Client: Which surface does my antibody Fv cover on this Escherichia coli protein, from the adhesin biosynthesis transcription regulatory family?

Target sequence: MVYNEIKTLPWDYYDRAGSMSHEHFMFLISLSAINSKKVIHALEGYFVHGLSRKEICMQYDISQGYLSISLRKIKKVNHAISNLVHFYIKASCKDVDNLT

Starting Fv: VH: DVQLQESGPSLVKPSQTLSLTCSVTGDSVTNTAWSWIRKFPGNRLEYMGYVKSNGNAVYNPSLKSRISITRDTSKNQYYLDLNSVTTEDTATYYCANGVLVYWGQGTLVTVSA VL: DIVLTQSPATLSVTPGNSVSLSCRASQSIDDALHWYQQKSHESPRLLIKAASTRESGIPSRFSGSGSGTDFTLSINSVETEDFGMYFCQQFETQIYTFGGGTKLEIK

Consultant: It covers loops at Ala17 and Gly18 and from Gly50 to Ser52, with helical residues including Lys37, His41, His49, Glu55, Met58, Gln59 and Tyr60. Target residues carry no prefix, while H: and L: mark the antibody's heavy and light chains, each numbered sequentially. All structures and binding outcomes here are a model's predictions, not measurements. Each round is compared with the reference, the best design so far.

Client: What does H:Ser53Val do in CDR-H2?

Consultant: The predicted effect is strongly negative. The serine hydrogen-bonds to the backbone of Ala17 and Gly50, and with valine the model cannot place the antibody reliably. A side chain that branches so near its backbone may fit poorly against these loops.

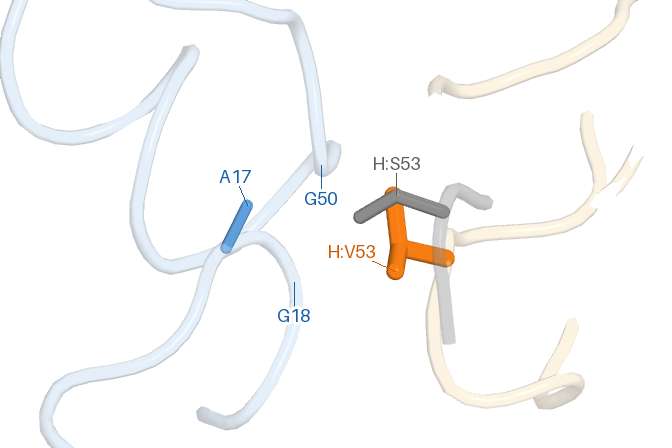
H:Ser53Val near Ala17, Gly18 and Gly50, with the old side chain gray, the new one orange and target residues blue. Only one of the repeated predictions is pictured each time, with dashes for its possible hydrogen bonds; a bond that most other predictions lack is treated as absent in the text.

Client: And L:His34Leu in CDR-L1 with L:Tyr96Thr in CDR-L3?

Consultant: That pair is much less likely to bind, by the model. L:His34 hydrogen-bonds to Gln59, which L:Tyr96 only grazes. The variant has no dependable binding arrangement, and either mutation could be responsible.

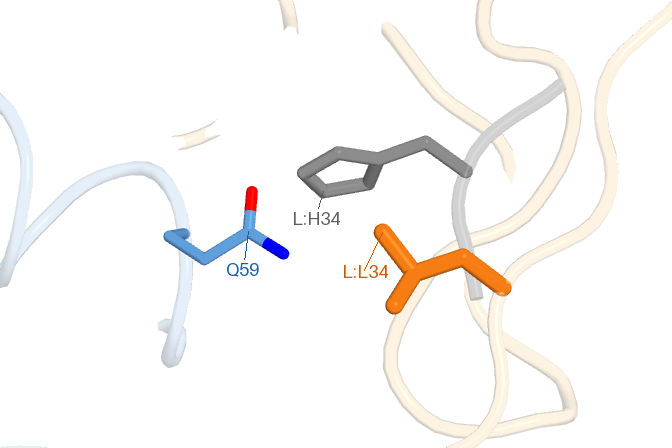
L:His34Leu beside Gln59.

Client: How about H:Asn31Ser and H:Thr32Tyr in CDR-H1?

Consultant: The predicted effect is positive, and both enter the reference. Where asparagine hardly reaches Ser52, H:Ser31 makes a backbone hydrogen bond. H:Tyr32 gives up threonine's hydrogen bonds to Ser52 and Glu55 and lies against Lys54, Glu55 and Met58, whose long side chains offer a ring plenty of surface.

Nearby, H:Asp27 trades an unfavorable approach to Glu55 for a salt bridge with Lys54. H:Ala33 meets Leu51 and shifts its backbone bond from Gly50 to Glu55, while H:Tyr50 loses its bond to His49. The gain may come from this whole rearrangement.

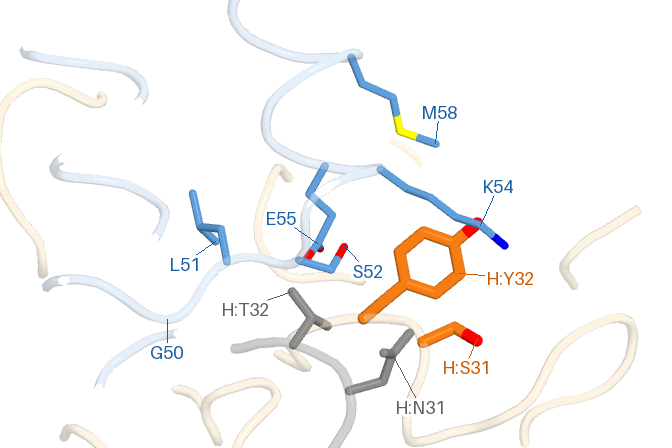
H:Thr32Tyr and H:Asn31Ser with Gly50, Leu51, Ser52, Lys54, Glu55 and Met58.

Client: What about L:Asp30Tyr in CDR-L1 with L:Tyr96Ile?

Consultant: The model makes binding far less likely and finds no convincing complex. In the reference, L:Asp30 only brushes Lys37, and L:Tyr96 brushes Leu51 and Gln59. Such faint contacts do not explain the drop.

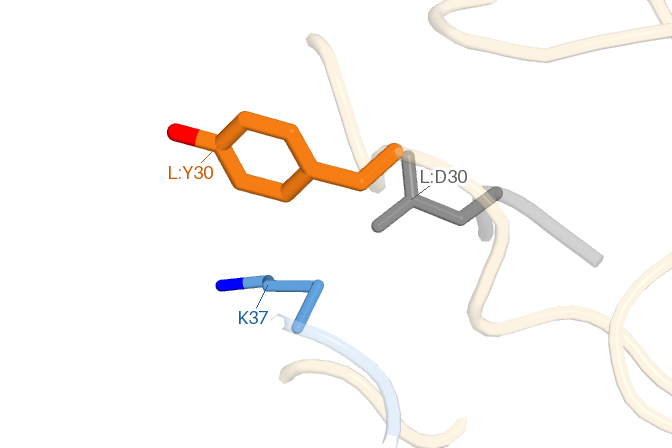
L:Asp30Tyr beside Lys37.

Client: What happens with H:Val99Arg in CDR-H3?

Consultant: It has a large negative predicted effect, leaving the placement uncertain. The valine nestles among Leu51, Glu55, Met58 and Gln59, with a backbone bond to Glu55. Arginine is probably too long and polar for that space, despite the acid nearby.

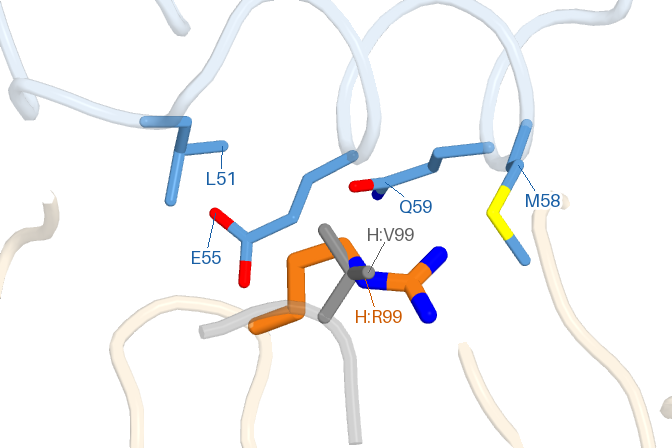
H:Val99Arg among Leu51, Glu55, Met58 and Gln59.

Client: And H:Asp27Glu with L:Tyr96Glu?

Consultant: Binding becomes much less likely, by the model, with no reliable pose. The first mutation lengthens the acid paired with Lys54, and the second puts a charge near Leu51 and Gln59. Every variant replacing L:Tyr96 so far fares badly, so its ring may support the antibody's own structure, though it never changes alone.

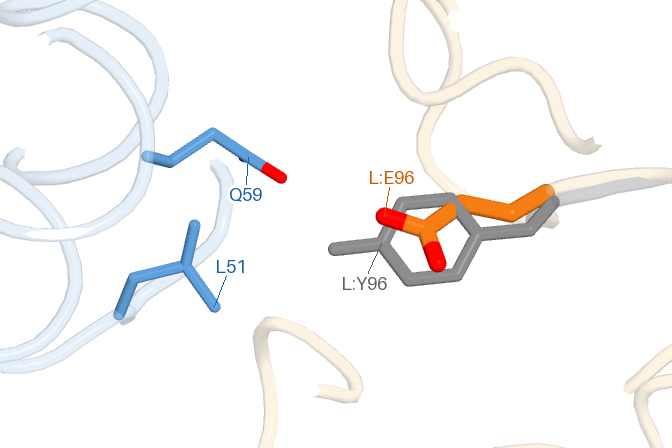
L:Tyr96Glu near Leu51 and Gln59, with the variant laid onto the earlier design's pose.

Client: What does L:Glu92Phe do in CDR-L3?

Consultant: This design is more likely to bind, by the model, and becomes the reference. The glutamate scarcely reaches His41 and His49, whereas phenylalanine rests against His41. Ring-to-ring contact plausibly accounts for the gain, even though H:Tyr32 loses touch with Met58.

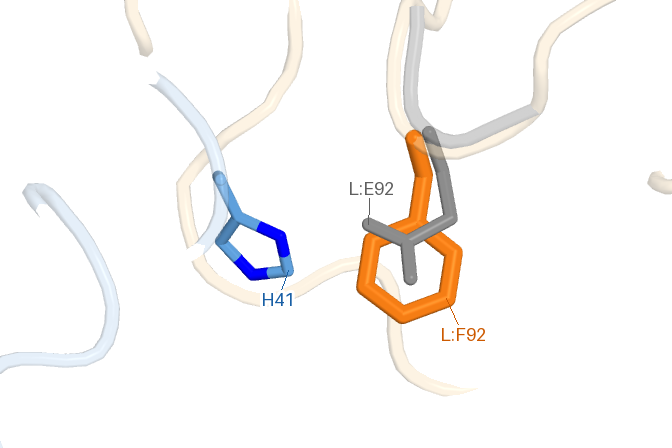
L:Glu92Phe beside His41.

Client: How do H:Lys52Arg in CDR-H2 and L:Tyr96Phe fare?

Consultant: Their predicted effect is sharply negative, and no trustworthy complex emerges. H:Lys52 hydrogen-bonds to the backbone of Gly18 and Val48 while lying along His49 and Gly50. Arginine's broader tip may not fit there, but L:Tyr96 also loses its hydroxyl, so the cause is unsettled.

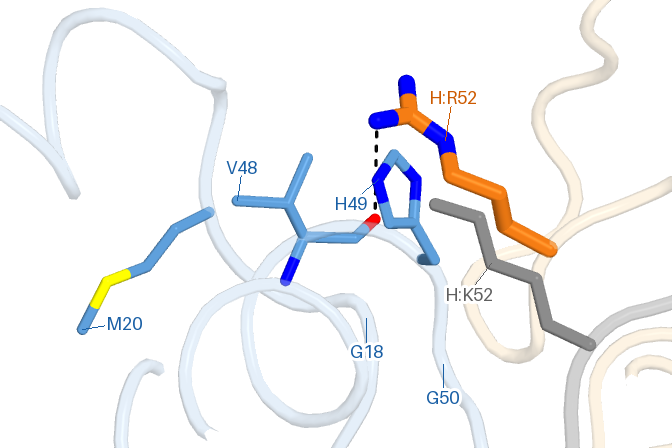
H:Lys52Arg with Gly18, Met20, Val48, His49 and Gly50.

Client: What about H:Ala33Lys in CDR-H1 with L:Ala50Tyr in CDR-L2?

Consultant: By the model, they make binding far less likely. H:Ala33 sits against Leu51 with its backbone bonded to Glu55, and L:Ala50 skims Gln59. Enlarging either could crowd the interface, which would fit the lack of a settled pose.

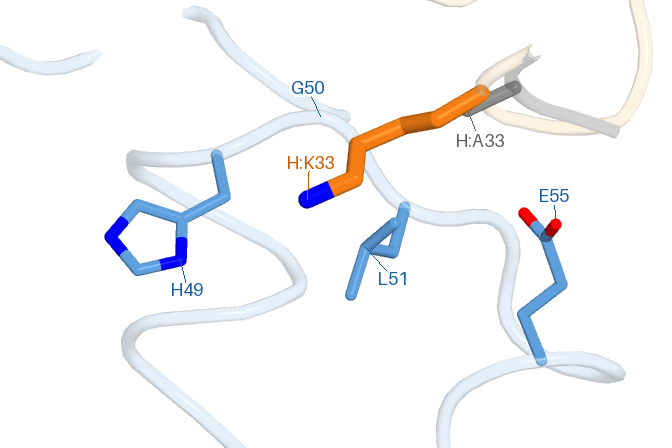
H:Ala33Lys near His49, Gly50, Leu51 and Glu55, with the variant laid onto the earlier design's pose.

Client: And H:Lys52Trp with L:Gln94His in CDR-L3?

Consultant: The predicted effect is heavily negative, and the docking is uncertain. Both original residues touch His49. Tryptophan cannot reproduce lysine's slender reach to the target backbone, a plausible cause, although the histidine may contribute.

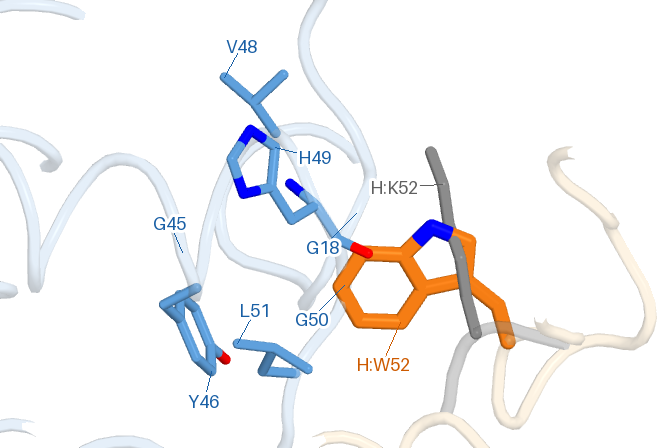
H:Lys52Trp near Gly18, Val48, His49, Gly50 and Leu51, with the variant laid onto the earlier design's pose.

Client: What comes of L:Thr53Lys in CDR-L2 with L:Phe92Tyr?

Consultant: The predicted effect is neutral, so the reference stays. Lysine turns a glancing contact with Asp61 into a salt bridge, and tyrosine meets His41 as phenylalanine does. Either ring seems acceptable, and the charge pair may add little because water competes for it.

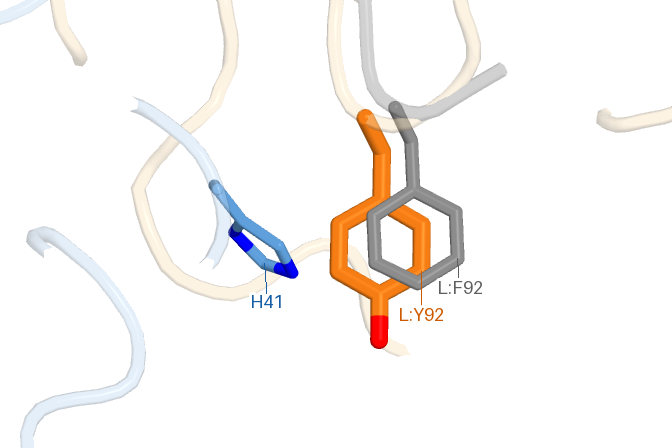
L:Phe92Tyr beside His41.

Client: How about H:Ser31Arg with L:Phe91Tyr in CDR-L3?

Consultant: This variant is much less likely to bind, by the model. Yet H:Arg31 keeps the backbone bond to Ser52, and L:Tyr91 still lies against Gln59 and Tyr60. The contacts leave the loss unexplained.

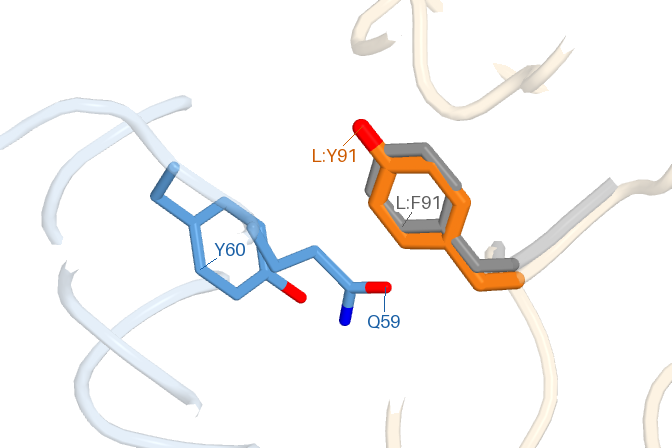
L:Phe91Tyr beside Gln59 and Tyr60.

Client: What do H:Ser53Leu and L:Ala32Leu in CDR-L1 do?

Consultant: Together they have a positive predicted effect and give the new reference. H:Leu53 loses serine's side-chain bond to Gly50, keeps the backbone one, and settles against Ala17 and Ser52. Unlike valine, leucine branches farther out, which may let it fit. L:Leu32 reaches His41, where alanine makes no lasting contact.

Either added nonpolar surface could outweigh the losses elsewhere, namely H:Asn54's bond to Ala17 and H:Tyr102's contact with Met58.

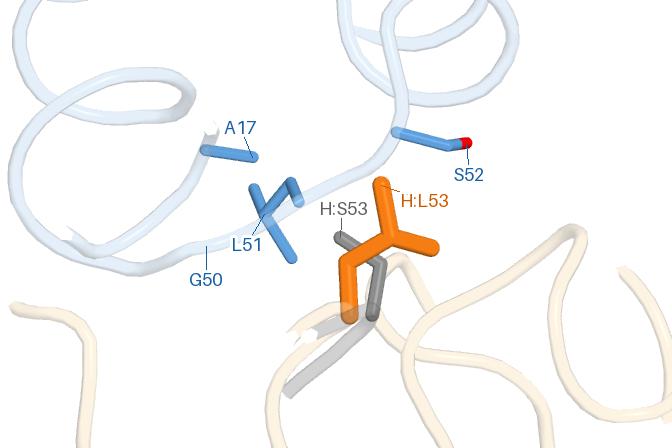
H:Ser53Leu with Ala17, Gly50, Leu51 and Ser52.

Client: And H:Tyr32Lys with H:Lys52His?

Consultant: The model rates binding far less likely. H:Lys32 touches Glu55 but no longer Lys54, while the shorter H:His52 keeps Gly50 but loses His49 and the bond to Val48. H:Ala33 also leaves Leu51, and H:Asn97 loses its bond to Glu55. The heavy chain's hold appears to loosen, and a new contact between L:Leu32 and Tyr60 does not compensate.

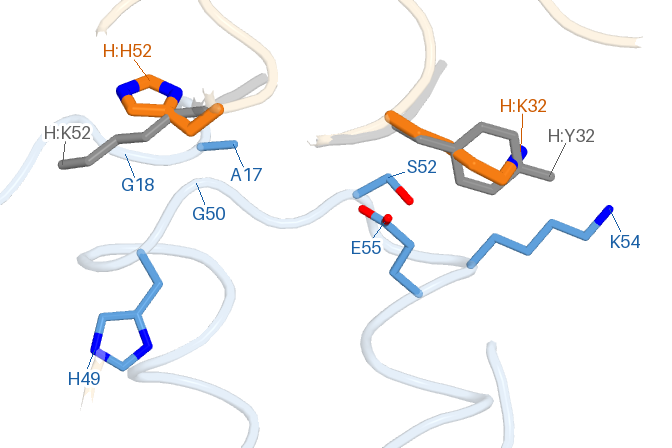
H:Lys52His and H:Tyr32Lys with Ala17, Gly18, His49, Gly50, Ser52, Lys54 and Glu55.

Client: What about H:Leu53Tyr with H:Gly98Ser in CDR-H3?

Consultant: Here the predicted effect is negative. Tyrosine preserves leucine's contacts, and serine adds a side-chain bond to Glu55 alongside the backbone one. H:Tyr102 regains Met58, and L:Tyr96 bonds to Gln59. These gains do not account for the decline, though either larger residue might introduce strain.

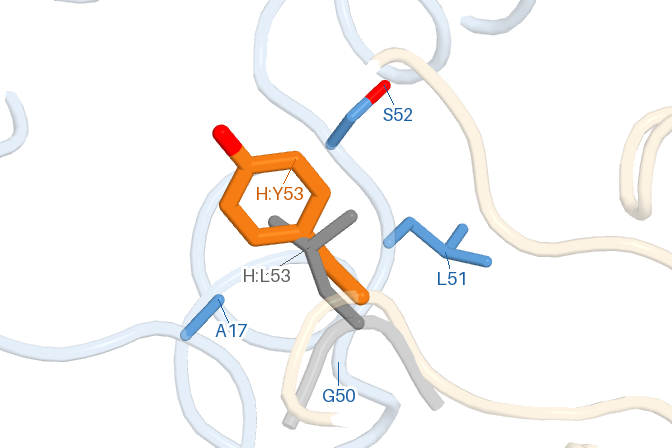
H:Leu53Tyr with Ala17, Gly50, Leu51 and Ser52.

Client: How does H:Ala33Tyr fare with H:Asn54Ile in CDR-H2?

Consultant: The pair is far less likely to bind, by the model, which finds no secure placement. Tyrosine may overfill alanine's space beside Leu51, and isoleucine's side chain cannot replace asparagine's hydrogen bond to the Gly18 backbone.

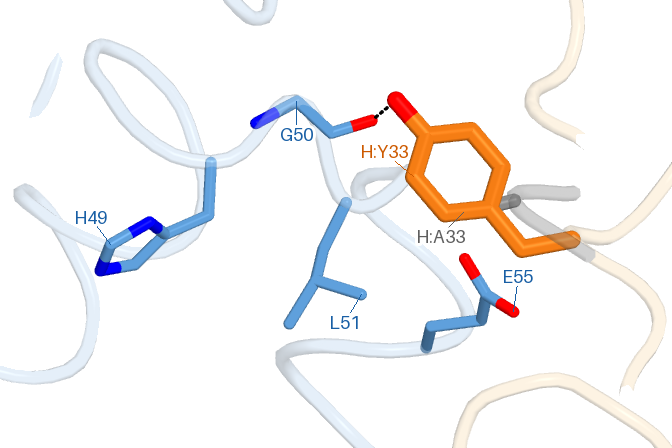
H:Ala33Tyr near His49, Gly50, Leu51 and Glu55.

Client: And L:His34Ile with L:Phe91Tyr?

Consultant: Predicted binding is essentially unchanged, and the reference stands. Isoleucine drops the hydrogen bond to Gln59, tyrosine retains Gln59 and Tyr60, and L:Gln94 gains contact with Leu51. The histidine's bond thus looks dispensable here. Tolerance of L:Tyr91 also casts suspicion on H:Ser31Arg in the earlier pairing, though the background differs.

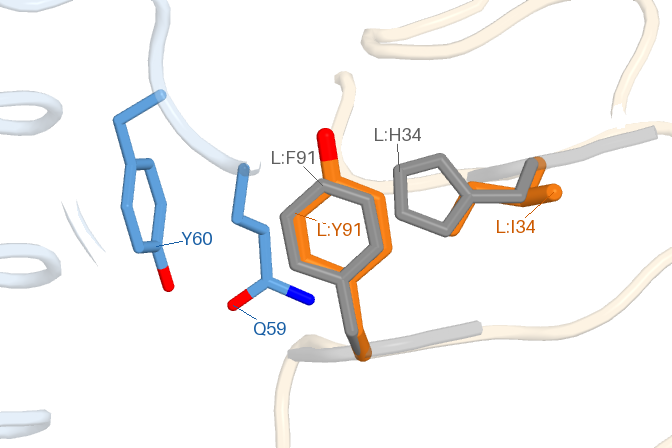
L:Phe91Tyr and L:His34Ile beside Gln59 and Tyr60.

Client: What happens with H:Ala33Arg and H:Asn54Leu?

Consultant: The predicted effect is strongly negative. Arginine keeps alanine's contacts and adds a bond to the His49 backbone, but H:Tyr50 loses its contact with His49. Leucine exchanges the Gly18 bond for contact with Arg16, while H:Val99 and H:Tyr102 pick up Met58. Crowding around H:Arg33 or the missing bond could be responsible.

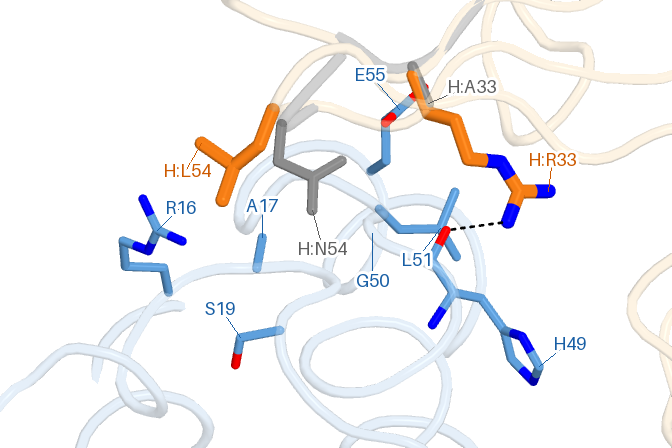
H:Ala33Arg and H:Asn54Leu with Arg16, Ala17, Ser19, His49, Gly50, Leu51 and Glu55.

Client: Which design is best overall?

Consultant: The one carrying H:Asn31Ser, H:Thr32Tyr, H:Ser53Leu, L:Ala32Leu and L:Glu92Phe. By the model, it is far more likely to bind than the start, and its interface is predicted with confidence.

Final Fv: VH: DVQLQESGPSLVKPSQTLSLTCSVTGDSVTSYAWSWIRKFPGNRLEYMGYVKLNGNAVYNPSLKSRISITRDTSKNQYYLDLNSVTTEDTATYYCANGVLVYWGQGTLVTVSA VL: DIVLTQSPATLSVTPGNSVSLSCRASQSIDDLLHWYQQKSHESPRLLIKAASTRESGIPSRFSGSGSGTDFTLSINSVETEDFGMYFCQQFFTQIYTFGGGTKLEIK

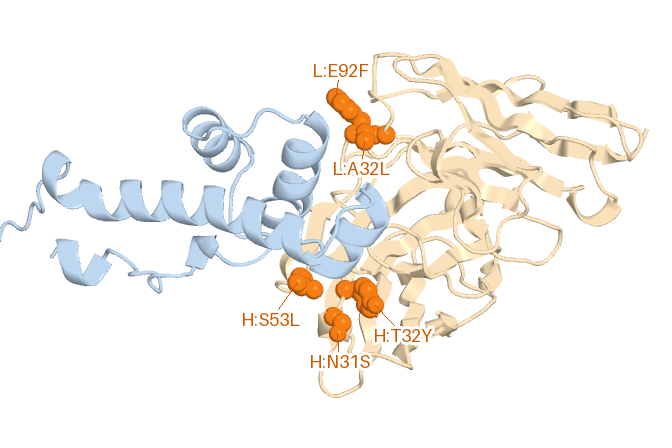
The whole final complex, with the target pale blue, the binder pale orange and side chains that differ from the start as orange spheres.

Client: So what does this target want from a binder?

Consultant: The predictions favor a close fit around Val48 to Glu55. H:Lys52 and H:Asn54 supply polar tips for the backbone of Val48 and Gly18, and compact H:Ala33 and H:Val99 sit against Leu51. Glu55 takes hydrogen bonds from H:Asn97 and the backbones of H:Ala33 and H:Gly98.

Around that core, they favor rings and leucines: H:Tyr32 along Lys54 and Glu55, H:Leu53 by Ala17 and Ser52, L:Phe92 and L:Leu32 at His41, and the ring of L:Phe91 against Gln59 and Tyr60. L:Asp30 and L:Lys49 provide charge partners for Lys37 and Asp61, though an extra salt bridge to Asp61 brings no evident gain.

They disfavor arginine in place of H:Val99 and valine where H:Leu53 sits. Enlarging H:Ala33 or replacing H:Lys52, H:Asn54 or L:Tyr96 also looks risky, although that evidence comes only from paired mutations.